The starting design was an 83-residue minibinder with two helices, set against a Tryptophan repeat gene family protein. All structures and binding outcomes here are computed predictions, with nothing measured in an assay.

Target: MNIGYEKPMTENFIRKNQDEVDWNYISKYQKFSEDFIREFKNKVDWIYISAYQNLSEKFIREFQDKVDWYNISAYQNLSEKFIREFQDKVDWDNISIYQKLSEDFIREFQDNVDWDYISEHQTLSEVFIREFQDKLYNGIH

Starting binder: NSEELRDMEVELFYLIKEIRKMIKEVRMRIRRVMREMEENGSSEELEEELEELMKELQEYKEALKRVEERLEEVEKMWRELKQ

In silico complex, binder last:
Amino acid sequence: MNIGYEKPMTENFIRKNQDEVDWNYISKYQKFSEDFIREFKNKVDWIYISAYQNLSEKFIREFQDKVDWYNISAYQNLSEKFIREFQDKVDWDNISIYQKLSEDFIREFQDNVDWDYISEHQTLSEVFIREFQDKLYNGIH
Amino acid sequence: NSEELRDMEVELFYLIKEIRKMIKEVRMRIRRVMREMEENGSSEELEEELEELMKELQEYKEALKRVEERLEEVEKMWRELKQ
């Protein structure tokens, strides 16, 4: 159990000891290749995989029914094209807080984003702020 | 014991989501009261409602901060398991 605290265990070591390792712990603290996650898709902790592993959009799409979309939206770097494709699965509060969004994308999804979080967390031009001042105006943060 | 810590952490993630929802609802109510005061003039009833909503908002913000602090405690417990 403590064998990974100083150095990560190799994937081959984990494979050899798969019934003894703490899958919640290593999902949280070990970095895995996507092939390794795929091999152990029924043992890994998908909540922690979604938060702490660096996942490609192709991999997320492959496992869209296993990943945790709250954590994907918060912790993975997502392209606007990918967010658009999965607009009904992403967590729009986490998208508004954690993803870097272009002004055109915010305009396109103005009914999905949280305008208080957009105001707090996104970098907006003065022109855009003036255009959307009715949505951005308040002082209650 | 890692399952227990995982369950605690997942519950805290859920709680953050719920508190954010409550903050959003209170902010909407504050905006409605402020809009009414701007359009129709202030009254003692509107000022009392706004004061109560601002207090409620502050309570939710403090609750969110406490949940974030509890997540740090859970992370500390995870590090202790690592030993």
């Amino acid at each position: 159990m403590n064998i990974g605290y100083e150095k990560p265990m190799t994937e081959n070591f984990i494979r050899k000891n798969q019934d003894e390792v703490d899958w919640n712990y290593i999902s949280k603290y070990q970095k895995f290749s996507e092939d390794f996650i795929r091999e152990f898709k029924n043992k890994v902790d998908w909540i922690y995989i979604s938060a702490y592993q660096n996942l490609s959009e192709k991999f997320i799409r492959e496992f869209q029914d296993k990943v945790d979309w709250y954590n994907i939206s918060a912790y993975q770097n997502l392209s606007e094209k990918f967010i658009r494709e999965f607009q009904d699965k992403v967590d729009w509060d986490n998208i508004s807080i954690y993803q870097k969004l272009s002004e055109d994308f915010i305009r396109e999804f103005q009914d999905n984003v949280d305008w208080d979080y957009i105001s707090e967390h996104q970098t907006l031009s003065e022109v855009f702020i003036r255009e959307f001042q009715d949505k951005l105006y308040n002082g209650i943060h | 014991n890692s399952e227990e810590l995982r369950d605690m952490e997942v519950e805290l993630f859920y709680l953050i989501k719920e508190i954010r929802k409550m903050i959003k609802e209170v902010r909407m109510r504050i905006r409605r009261v402020m809009r009414e005061m701007e359009e129709n003039g202030s009254s003692e009833e509107l000022e009392e409602e706004l004061e109560e909503l601002m207090k409620e908002l502050q309570e939710y913000k403090e609750a969110l901060k406490r949940v974030e602090e509890r997540l740090e405690e859970v992370e500390k417990m995870w590090r202790e398991l690592k030993q």

The binder's first helix lay along a series of target aspartates and tyrosines. Its R6, K24 and R27 formed salt bridges with target D45, D93 and D116 respectively, while its F13 and K17 rested against target Y70. From the second helix, W78 settled among target Y25, K28, Y29 and Y48. Binder E9 and E75 both paired with target K28. Each round made substitutions in the best binder so far, called the reference.

Round 1 tried K24N in the first helix, and predicted affinity fell sharply. The lysine had paired with target D93 and leaned on target D114. Asparagine is shorter and uncharged, so it probably could not serve this acidic patch, though the variant had no reliable pose to inspect.

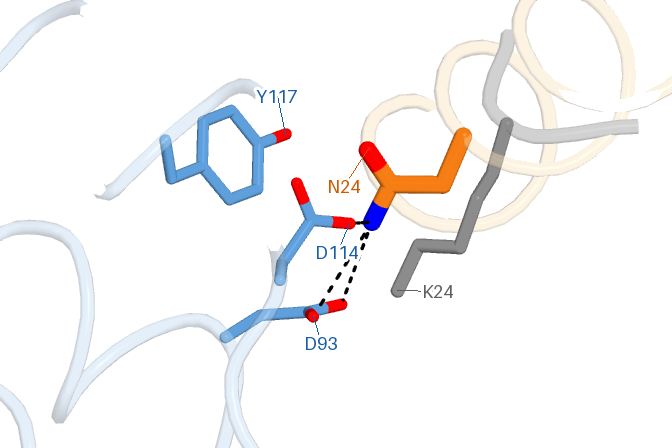
K24N near target D93, D114 and Y117, with the old side chain gray, the new one orange and target residues blue. Each close-up shows one of several predicted models, with close polar atoms joined by dashes; the text goes by what most predictions agree on, which may be fewer bonds.

Round 2, K24R, was predicted to be neutral. Arginine kept the salt bridge to target D93, although the contact with target D114 went, as did binder R20's packing against target Y117. A long, positive side chain appeared to be enough here. The reference kept its lysine.

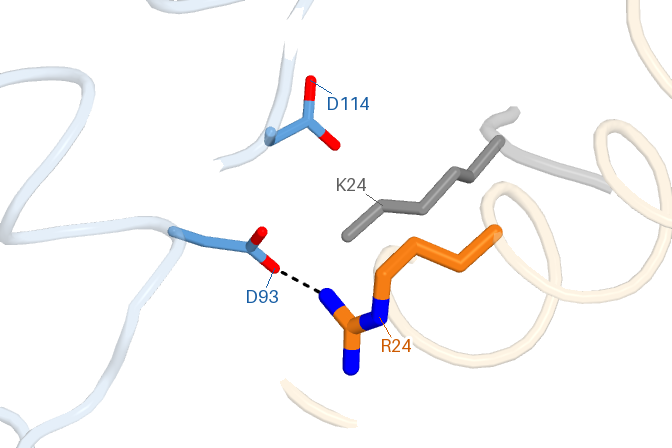
K24R beside target D93 and D114.

Round 3 combined R6E, F13I and K17E in the first helix and was predicted to bind far more weakly. R6 had paired with target D45, F13 had covered target I47 and Y70, and K17 had also touched that tyrosine. The variant could not be placed with confidence. Reversing positive charges against an acidic surface is a plausible cause, but no single substitution could be blamed.

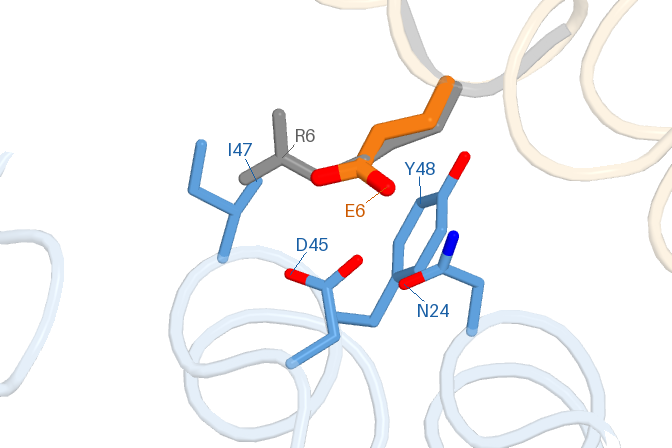
R6E, with the variant laid onto the earlier pose, near target N24, D45, I47 and Y48.

With K24S in round 4, predicted affinity was lower. Serine made a hydrogen bond to target D114 in place of the salt bridge to target D93, and binder R20 traded packing on target Y117 for a hydrogen bond to target Y70. Losing the charge again seemed costly, though the contacts did not explain why serine fared less badly than asparagine.

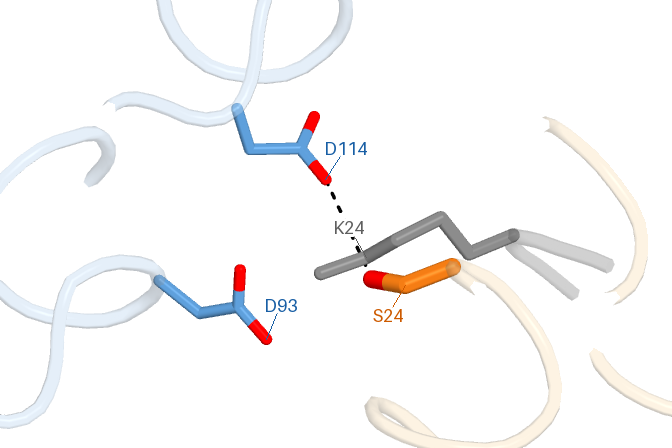
K24S with target D93 and D114.

Round 5 made I16T in the first helix. It was predicted to bind more tightly and became the reference. Both side chains only grazed target Y70, and the changes came elsewhere: binder R20 gained a hydrogen bond to that tyrosine, binder R31 left target I140 and bonded to the backbone of target N138, and binder M54 met target I140. The benefit may have come indirectly, from a small shift in how the binder sat.

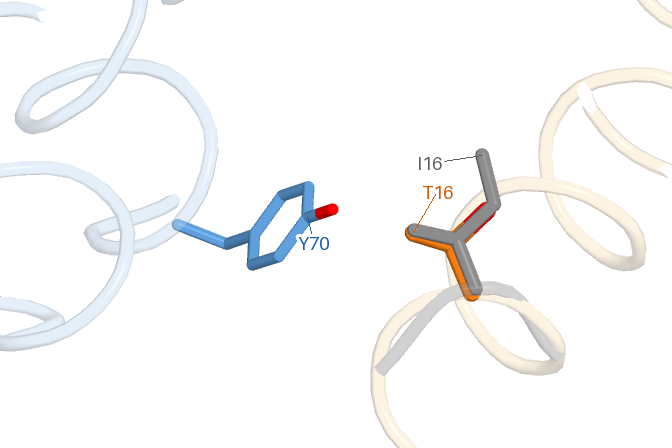
I16T next to target Y70.

In round 6, R27H, R31Y and L57P together were expected to hurt badly. In the reference, both first-helix arginines paired with target D116, while L57 in the second helix hardly reached target I140. No trustworthy pose emerged. The lost salt bridges could have been responsible, as could proline disrupting the helix, and this round did not separate them.

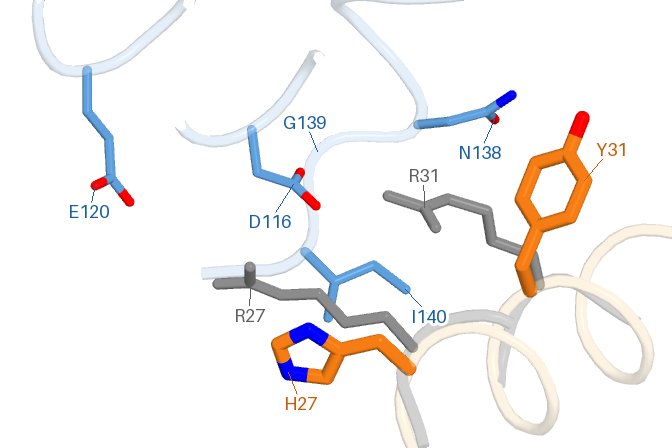
R27H and R31Y, with the variant laid onto the earlier pose, near target D116, E120, N138, G139 and I140.

Round 7, M34L, left predicted affinity about the same and was not kept. This first-helix methionine had no consistent target contact, and leucine only brushed target I140, which fitted a position at the rim. Elsewhere, binder K82 picked up target E6 and binder R20 lost its bond to target Y70.

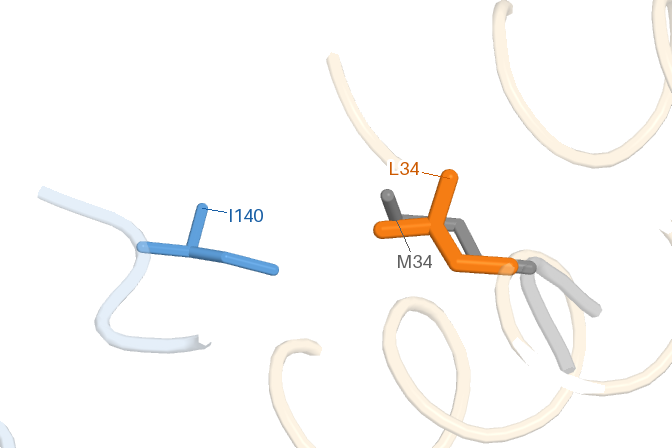
M34L near target I140.

Round 8 brought F13Q, I23R and M34L into the first helix, and predicted affinity increased, so all three were carried forward. F13 had packed against target I47, whereas glutamine hydrogen-bonded to target D68 and lay against target Y70. I23 had made no lasting contact, whereas arginine formed a salt bridge with target D114 and a hydrogen bond to target Y117. L34 just skimmed target N138. Among other shifts, binder R20 turned to target D93 and Y117, and binder V10 lost target I47. Since M34L alone had been neutral, the new polar contacts were the likelier source of the gain, but neither F13Q nor I23R was tested alone.

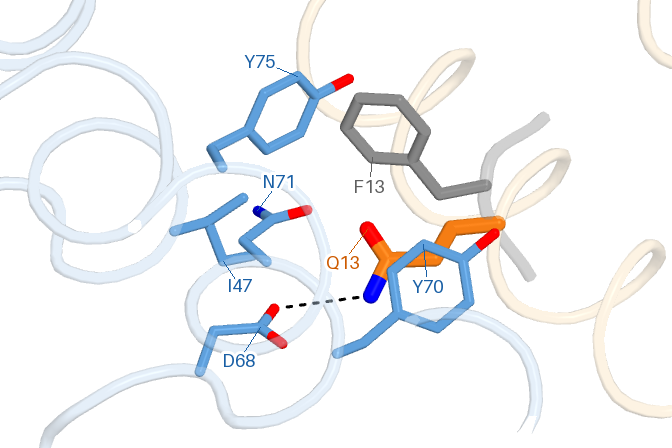
F13Q among target I47, D68, Y70, N71 and Y75.

Round 9 repeated K24N on the new reference, and it was predicted to be strongly deleterious. K24 had still been paired with target D93, and without it the binder again found no dependable pose. The added arginine at position 23 apparently could not stand in for its neighbour.

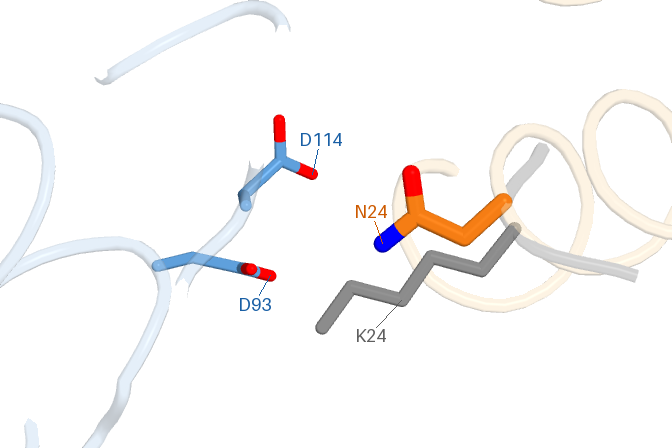
K24N, with the variant laid onto the earlier pose, beside target D93 and D114.

Round 10, R27S, was predicted to be beneficial and was adopted. The arginine had formed salt bridges with target D114 and D116 and touched target I140, while serine simply hydrogen-bonded to target D116. Binder R23 now packed against target Y117 and binder L34 against target Y137 and N138, although binder I30 lost target I140. With R23 already serving this acidic patch, a smaller residue may have let that stretch of helix settle better.

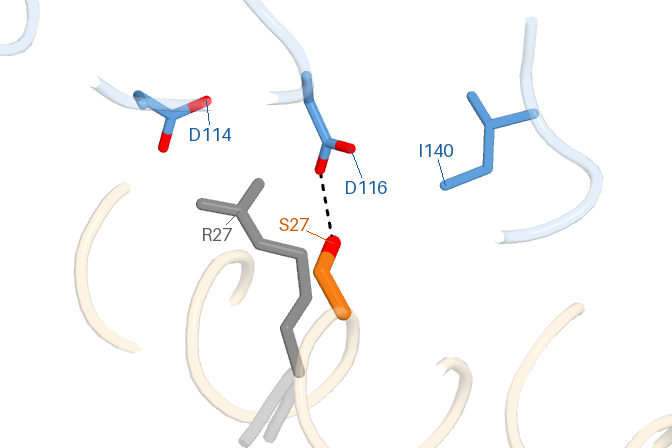
R27S with target D114, D116 and I140.

Predicted affinity dropped steeply with W78A in round 11. The second-helix tryptophan had nestled against target Y25, K28, Y29 and Y48, and the alanine variant gave no convincing complex. A methyl group cannot cover the surface that an indole ring does, which suggested that W78 was an anchor.

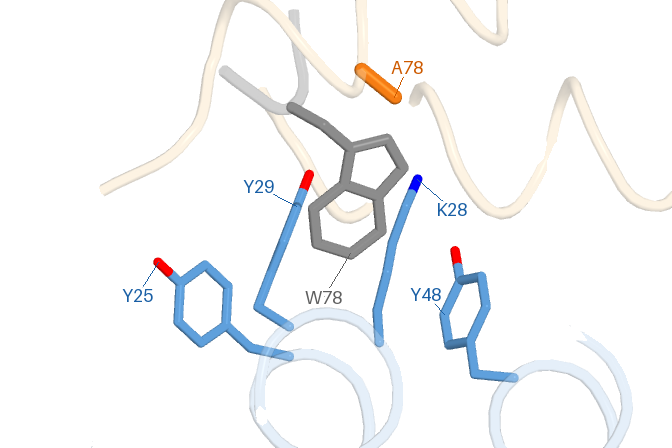
W78A among target Y25, K28, Y29 and Y48.

Round 12 introduced R6Y, which was predicted to bind much more weakly. Tyrosine retained packing against target D45 and Y48 and added target N24, but the salt bridge to target D45 became a hydrogen bond. Farther along, binder R20 gained target Y117 and binder L34 lost target N138. The charge at position 6 probably mattered more than the extra packing.

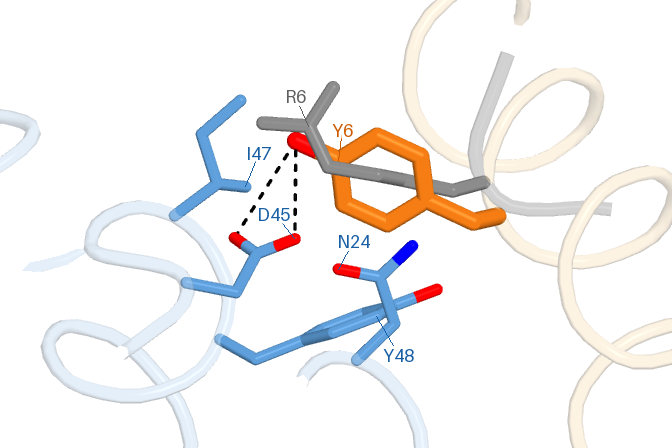
R6Y near target N24, D45, I47 and Y48.

Round 13 placed K82L in the binder's C-terminal tail, with no real change in predicted affinity, and the reference stood. Lysine had lain against target Y5, Y25 and Y29, and leucine kept all but the last. The lysine seemed to be contributing its hydrocarbon stem more than its charge.

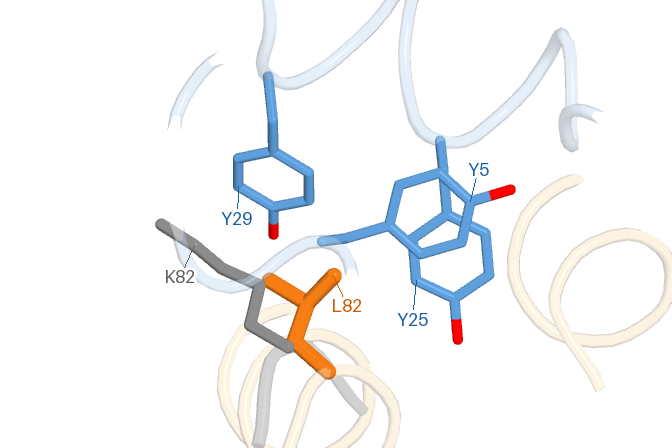
K82L beside target Y5, Y25 and Y29.

R79I, in round 14, was expected neither to help nor to hurt and was left out. Old and new side chains at this second-helix position both made only glancing contact with target Y29, so there was probably little to gain or lose. Binder R23 stopped packing against target Y117, at no evident cost.

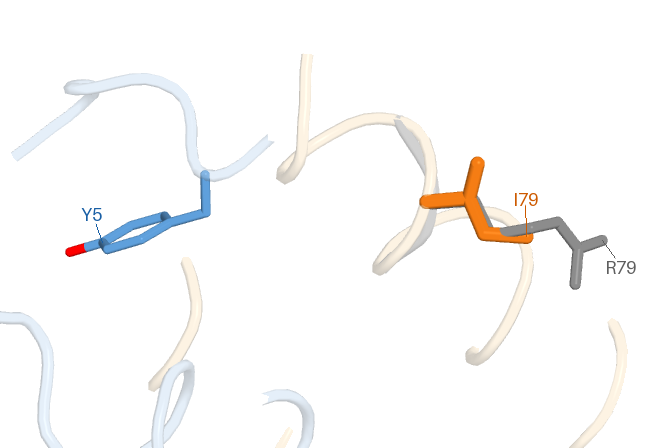
R79I with target Y5.

Round 15 tried K82Y, and predicted affinity was higher, making it the reference. Like leucine, tyrosine kept target Y5 and Y25 and gave up target Y29, but it also packed against target D22 and hydrogen-bonded to it. A ring tipped with a hydroxyl suits this mix of aromatic and acidic neighbours, which may explain its advantage over leucine.

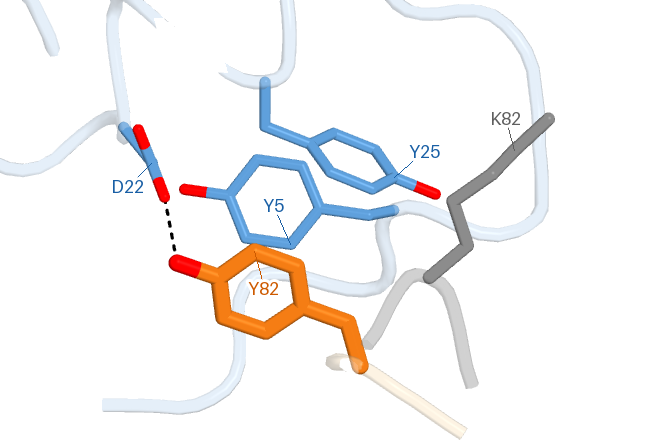
K82Y, with the old binder laid onto the new pose, near target Y5, D22 and Y25.

Round 16, L81K at the end of the second helix, was predicted to be neutral and was not retained. Leucine had rested on target Y25, while lysine made no persistent contact. That packing seemed dispensable, perhaps because binder W78 and Y82 also covered the same tyrosine.

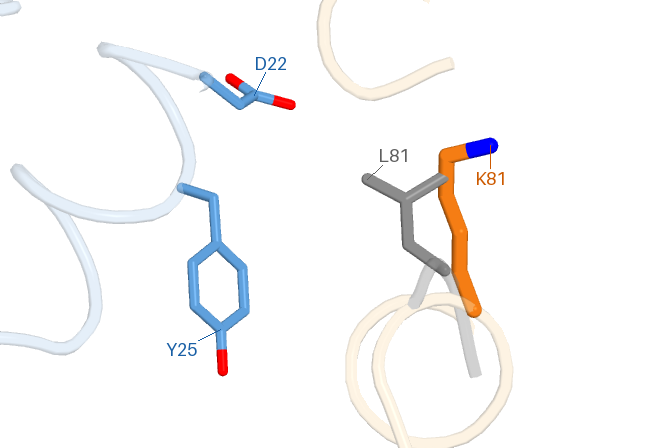
L81K beside target D22 and Y25.

The best design overall came from round 15 and carried F13Q, I16T, I23R, R27S, M34L and K82Y. It was predicted to bind far more tightly than the start, with a confidently modelled interface.

Final binder: NSEELRDMEVELQYLTKEIRKMRKEVSMRIRRVLREMEENGSSEELEEELEELMKELQEYKEALKRVEERLEEVEKMWRELYQ

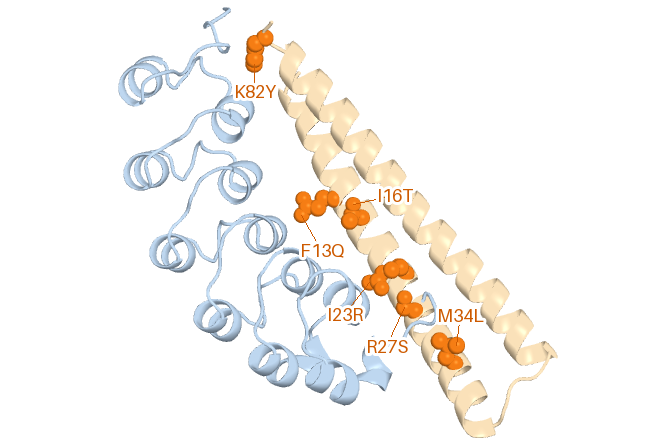
The whole final complex, with the target pale blue, the binder pale orange and side chains that differ from the start shown as orange spheres.

For this target, the predictions favored long, positive side chains facing its aspartates, above all arginine at binder position 6 for target D45 and lysine or arginine at 24 for target D93. Binder R23 and R31 extended that pattern to the patch at target D114 and D116, and with them present, a small serine was preferred to another arginine at 27. Threonine was favored over isoleucine at 16, while Q13, R23 and L34 were supported only as a set.

The target's tyrosine-rich patch favored aromatics: tryptophan at binder position 78 and a tyrosine at 82 that could also reach target D22. Binder E9 and E75 remained paired with target K28, though neither was varied, and positions 79 and 81 tolerated the substitutions tried. The predictions argued against removing the charge at 6 or 24 and against shrinking W78. Less directly, they also cautioned against acidic residues facing the target's aspartates and against proline within a helix.